# Side-chain swaps in a nanobody designed against ribosomal protein eS17

The target was small ribosomal subunit protein eS17 from a Nitrososphaerota archaeon.

Target sequence: MILNRVKKHSTELLNKYPDKFNVDFQQNKKIIDEIAKVRSKELRNQIAGYIASYINKQTKEQNKKIEEDIDQT

Starting nanobody, numbered sequentially along the chain: DVQLVESGGGSVQAGGSLRLSCAASGRISSYNFMAWFRQAPGKEREFVVAINMVDGTTSYADSVKGRFTISVDNAKDTVYLQMNSLKPEDTAVYYCAAVKLIGLGMRLKYYWGLGTQVTVSS

All structures and binding effects described here were predicted by computation, not measured.

## L108R

Leu108, in the binder's CDR3, packed against target Lys65 and Ile66. The predicted effect of L108R was favorable for binding, and the variant became the current lead. Arg108 still lay against Lys65, while forming a hydrogen bond to target Gln62 and a salt bridge with Asp69. Arginine probably suited this site because its long stem can pack while its charged tip reaches polar partners.

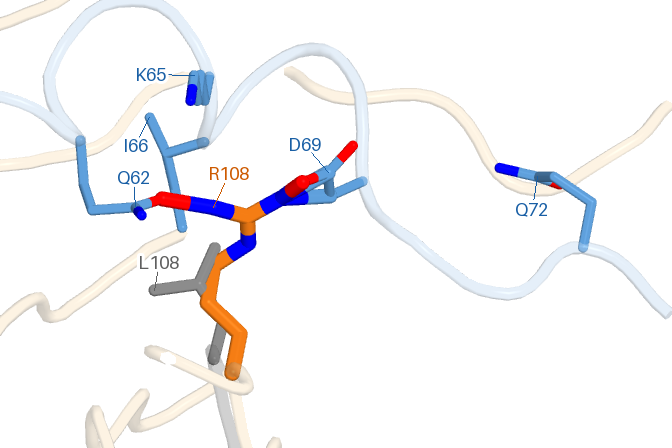
L108R beside target Gln62, Lys65, Ile66, Asp69 and Gln72, with the old side chain gray, the new one orange and target residues blue. Each close-up shows one of several predicted models, with close polar atoms joined by dashes; the text follows the consensus of the predictions, so the two can differ.

## T57Q

Binder Thr57, in CDR2, rested on target Asn63. Predicted binding after T57Q was about the same, and the swap was not kept. Gln57 added a hydrogen bond to Asn63, which may have been worth little more than the bonds to water it replaced.

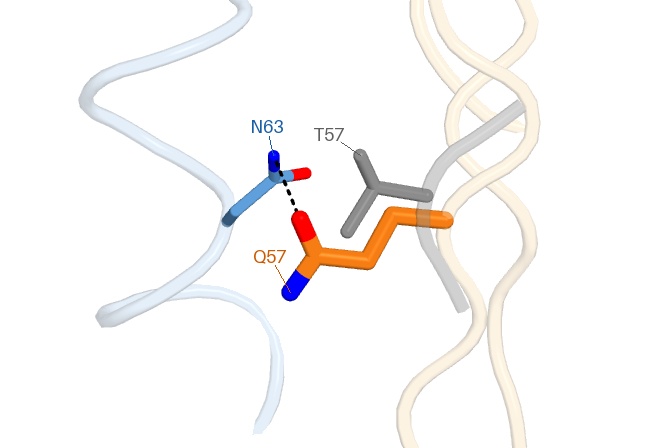
T57Q beside target Asn63.

## M106Q/R108L

In the binder's CDR3, Met106 packed against target Tyr54 and Gln58, and Arg108 engaged Gln62, Lys65 and Asp69. Of the current lead and the M106Q/R108L variant, the lead was predicted to bind better and was retained. The variant could not be placed reliably on the target. Losing the arginine's polar bonds plausibly contributed, but the two swaps could not be separated.

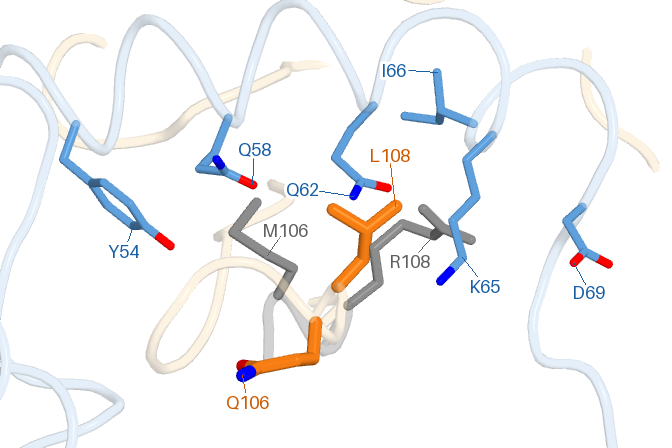
M106Q/R108L beside target Tyr54, Gln58, Gln62, Lys65, Ile66 and Asp69.

## M106G/Y110A

This variant shortened two binder CDR3 residues: Met106, on target Tyr54 and Gln58, and Tyr110, on Ile66 and Ile70. The computed effect on binding was favorable, and both swaps entered the current lead. The Gly106 backbone hydrogen-bonded to target Gln62, and Ala110 packed against Ile70 and Asp71. Elsewhere in the binder, Val99 reached target Ile70 and the Leu104 backbone bonded to Gln58, although a few packing contacts were lost. Removing bulk may have let the loop settle closer, but this variant credited neither swap alone.

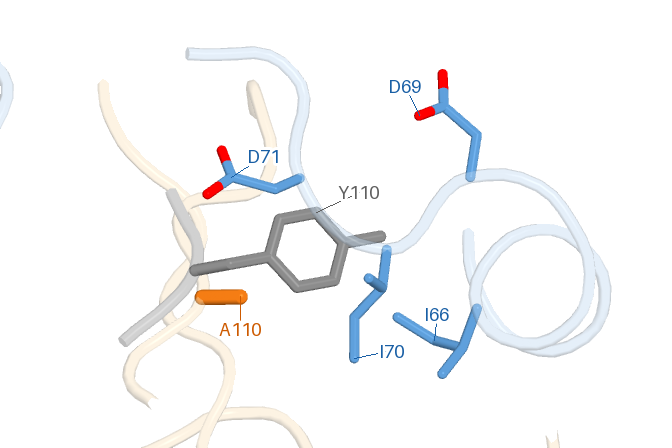
Y110A beside target Ile66, Asp69, Ile70 and Asp71.

## V99I/R108L

Binder Val99, in CDR3, contacted target Ile66 and Ile70, while Arg108 now spanned Gln62, Lys65, Asp69, Ile70 and Gln72. Binding after V99I/R108L was predicted to be far weaker, so both swaps were discarded. Ile99 kept the valine's partners, but Leu108 merely packed against target Gln62, Lys65 and Ile66. The missing salt bridge and hydrogen bonds were the likelier cause, though a cost from Ile99 was not excluded.

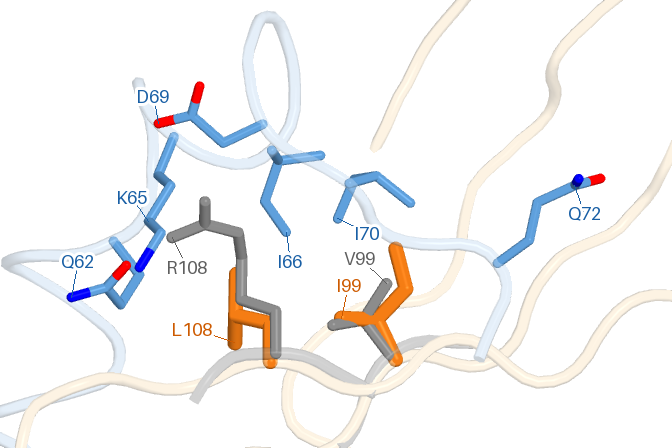
V99I/R108L beside target Gln62, Lys65, Ile66, Asp69, Ile70 and Gln72.

## T57S

In the current lead, binder Thr57 only grazed target Asn63. Neither the lead nor the T57S variant was clearly the better predicted binder, so threonine stayed. Ser57 grazed Asn63 too. Together with T57Q, this suggested a peripheral position indifferent to the size of a polar side chain.

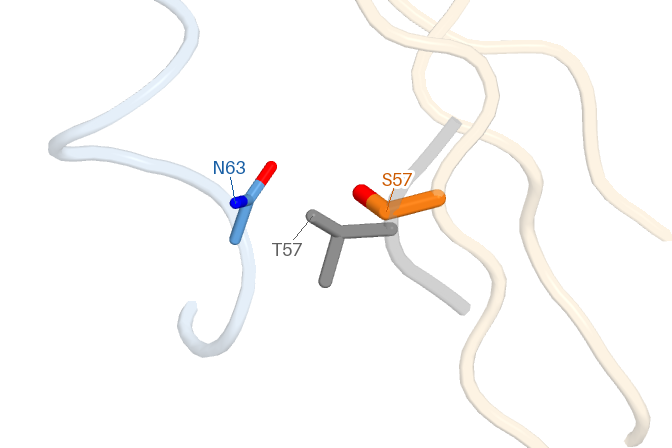
T57S beside target Asn63.

## K109Q

Lys109, in the binder's CDR3, lay against the target's last residue, Thr73. K109Q was predicted to be unfavorable for binding and was dropped. Gln109 scarcely reached Thr73, and hydrogen bonds from binder Ser59 to target Glu67 and from the binder's Gly106 backbone to Gln62 disappeared. The lysine's positive charge may have complemented the target's acidic tail.

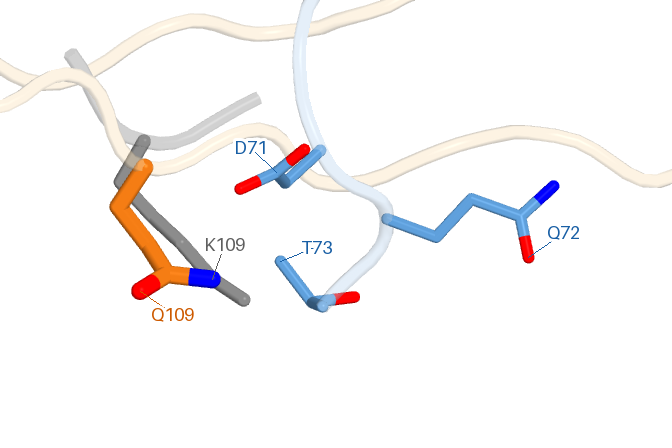
K109Q beside target Asp71, Gln72 and Thr73.

## T57V/S59I

In the binder's CDR2, Thr57 brushed target Asn63 and Ser59 hydrogen-bonded to Glu67. Modelled binding after T57V/S59I was weaker, leaving the current lead unchanged. Val57 packed on target Asn63, and Ile59 on Asn63, Ile66 and Glu67. Replacing a hydroxyl with hydrocarbon beside a carboxylate may have cost more than the packing returned, although neither swap was tested alone.

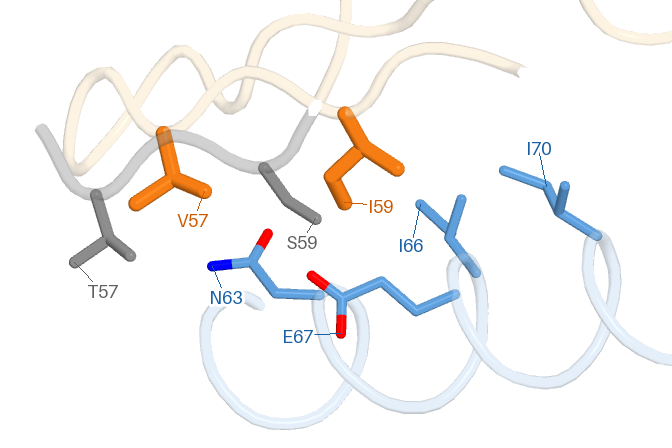
T57V/S59I beside target Asn63, Ile66, Glu67 and Ile70.

## F33L

Binder Phe33, in CDR1, lay across Thr59, Gln62, Asn63 and Ile66 on a target helix. Between the current lead and the F33L variant, the predictions favored the lead by a wide margin, and it was kept. No dependable bound arrangement emerged for the variant. Leucine preserved hydrophobicity, so the broad, flat ring probably mattered in itself.

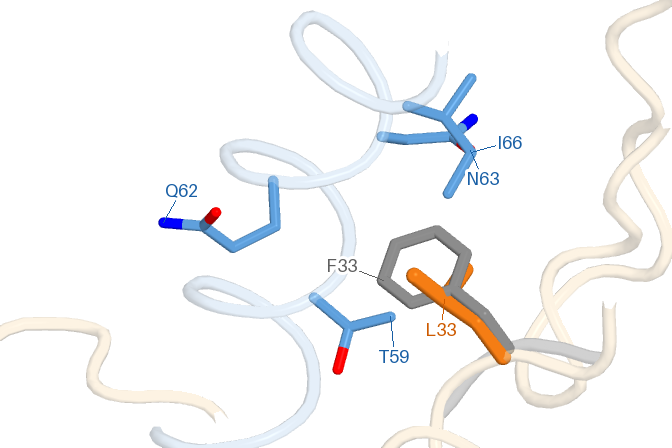
F33L beside target Thr59, Gln62, Asn63 and Ile66.

## S30N/K109T

Binder Ser30, in CDR1, touched Asn22 in a target loop, and binder Lys109 touched Thr73. The predicted effect of S30N/K109T was unfavorable for binding, and the pair was set aside. Asn30 made only marginal contact with target Asn22 and Gln27, as did Thr109 with Thr73. Binder Arg45 gained a salt bridge with target Asp71, but Ser59 and Leu104 lost hydrogen bonds. The result resembled K109Q, though Asn30 may have shared the cost.

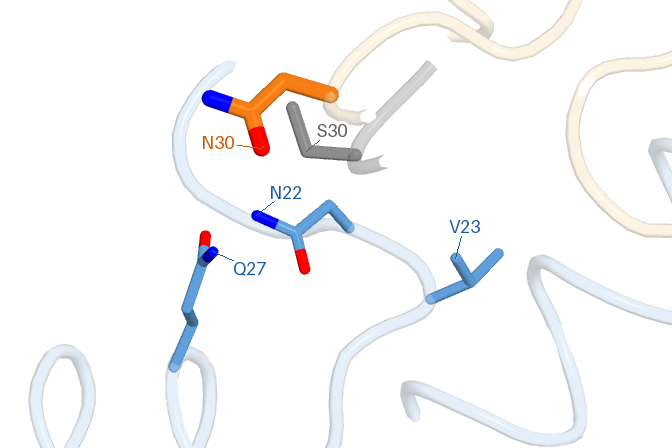
S30N beside target Asn22, Val23 and Gln27.

## N32A

Asn32, in the binder's CDR1, packed against target Thr59 and hydrogen-bonded to it. Binding after N32A was computed to be far stronger, and the variant became the current lead. Ala32 kept the packing without the hydrogen bond, so the contacts did not explain the gain. Possibly a methyl group fitted more easily here than an amide, which must shed water to be buried.

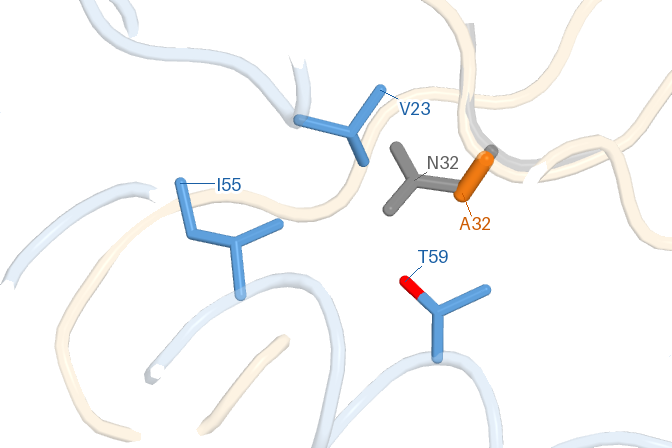
N32A beside target Val23, Ile55 and Thr59.

## A110Y

Binder Ala110 packed against target Ile70 and Asp71, with a backbone hydrogen bond to Asp71. Of the current lead and the A110Y variant, the better predicted binder was the lead, which kept its alanine. Tyr110 contacted target Ile66, Ile70 and the Asp69 backbone, and binder Lys109 formed a salt bridge with target Asp19. However, binder Val99 and Arg108 lost Ile70, and Arg108 lost its backbone pairing with target Gln72. This isolated reversal supported a small residue at 110, probably because the ring kept the target's tail from lying along CDR3.

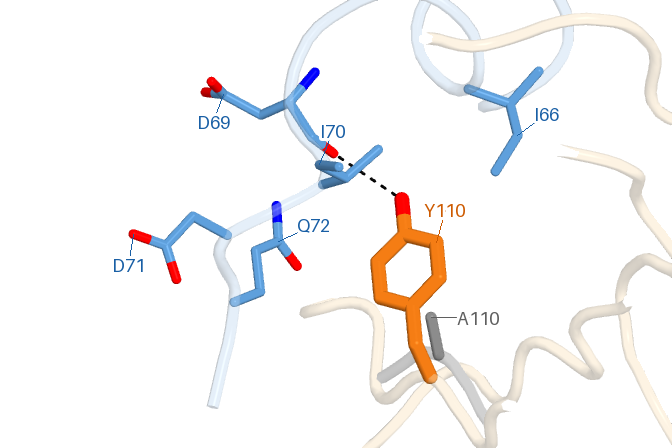
A110Y beside target Ile66, Asp69, Ile70, Asp71 and Gln72.

## F33N

Binder Phe33 still covered target Thr59, Gln62, Asn63 and Ile66. F33N was predicted to be strongly unfavorable for binding and was rejected. As with leucine, the position of the binder on the target became uncertain. Neither a smaller hydrophobic group nor a polar one appeared able to replace the aromatic surface.

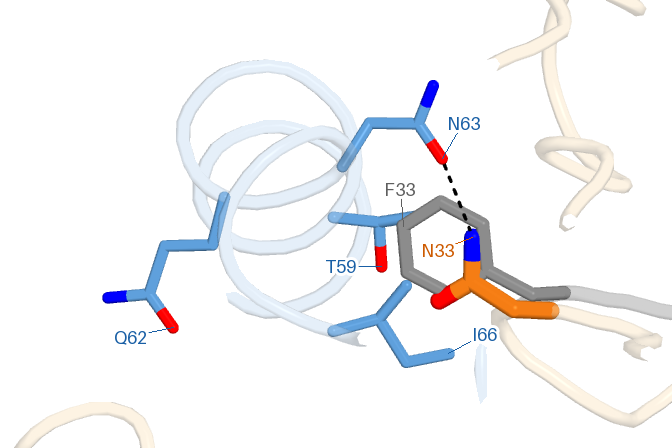
F33N beside target Thr59, Gln62, Asn63 and Ile66.

## R108L

Binder Arg108 packed on target Lys65 and Ile70, hydrogen-bonded to Gln62 and Gln72, and engaged both the charge and the backbone of Asp69. Predicted binding after R108L alone was far weaker, so arginine remained. Leu108 packed on target Gln62, Lys65, Ile66 and Ile70 and made a backbone bond with Asp71, but lost the arginine's polar network. That network therefore seemed more valuable than hydrophobic contact, in agreement with the earlier swaps at 108.

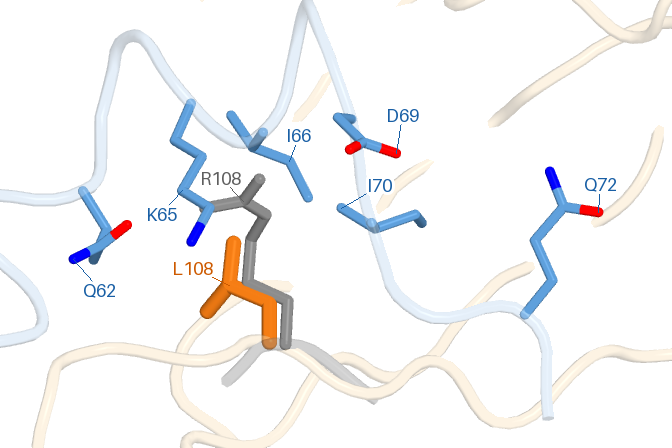
R108L beside target Gln62, Lys65, Ile66, Asp69, Ile70 and Gln72.

## K109N

Binder Lys109 again rested on target Thr73. Of the current lead and the K109N variant, the lead was predicted to bind far better and stayed in place. Asn109 had no persistent target contact, and neighboring Arg108 lost its bond to the target's Asp69 backbone. Every replacement at 109 had been shorter and uncharged, so reach, charge or both may have mattered.

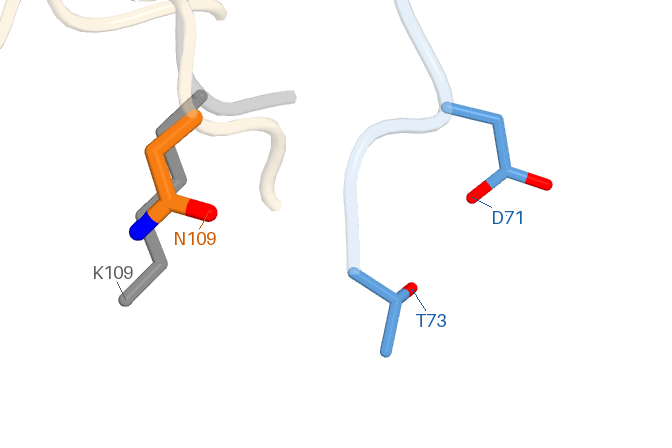
K109N beside target Asp71 and Thr73.

## A35L/G106H

Binder Ala35, in CDR1, was only just in contact with target Ile66, and binder Gly106 bonded through its backbone to Gln62. The computed effect of A35L/G106H was strongly unfavorable for binding, and neither swap was adopted. Leu35 packed on target Ile66 and His106 hydrogen-bonded to Gln58, but binder Arg108 and Lys109 lost contacts with the target's tail. Added bulk at either site may have displaced CDR3.

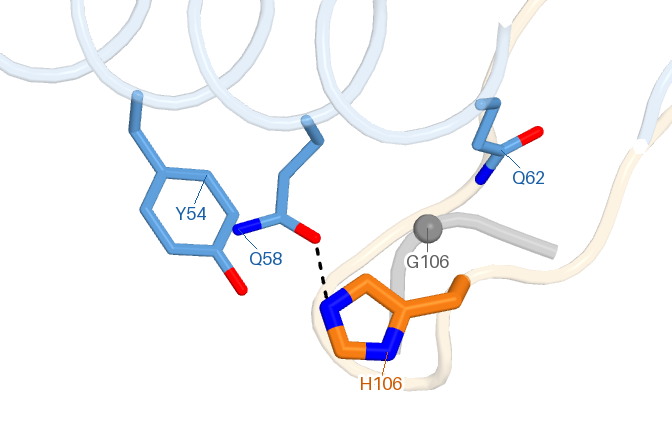
G106H beside target Tyr54, Gln58 and Gln62.

## Final design and target preferences

The best design carried N32A/M106G/L108R/Y110A. It was predicted to bind far better than the starting nanobody, with a confidently modelled interface.

Final sequence: DVQLVESGGGSVQAGGSLRLSCAASGRISSYAFMAWFRQAPGKEREFVVAINMVDGTTSYADSVKGRFTISVDNAKDTVYLQMNSLKPEDTAVYYCAAVKLIGLGGRRKAYWGLGTQVTVSS

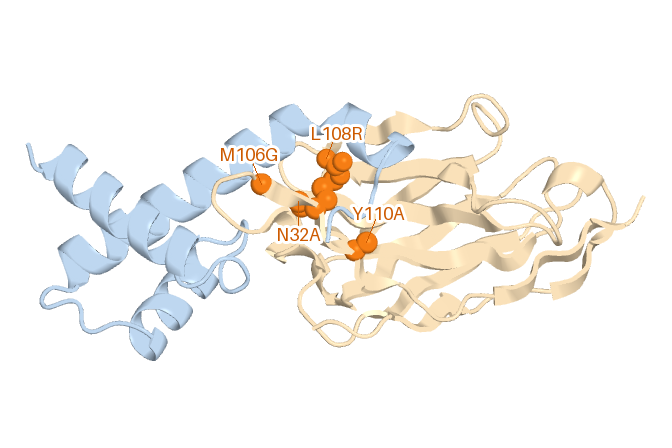
The final complex, with the target pale blue, the binder pale orange and side chains that differ from the start as orange spheres.

The predictions favored a binder that covered the target helix from Thr59 to Ile66 and held the acidic tail beyond it. Single swaps supported an aromatic ring at binder position 33, with alanine beside it at 32. In CDR3, they favored arginine at 108 to link target Gln62, Asp69 and Gln72, long and positive lysine at 109, and small alanine at 110. Glycine at 106 and serine at 59 belonged to the preferred design but were never tested alone, while position 57 tolerated other polar residues. Binder Val54 and Lys100 to Leu104 also contacted the target, but were not varied.

The predictions argued against losing the ring at 33, removing positive side chains at 108 or 109, and placing tyrosine at 110. Paired swaps also cautioned against added bulk at 35 and 106 and hydrophobic residues at 57 and 59. A new hydrogen bond or packing contact did not by itself improve predicted binding, particularly when CDR3 lost part of its hold on the target's tail.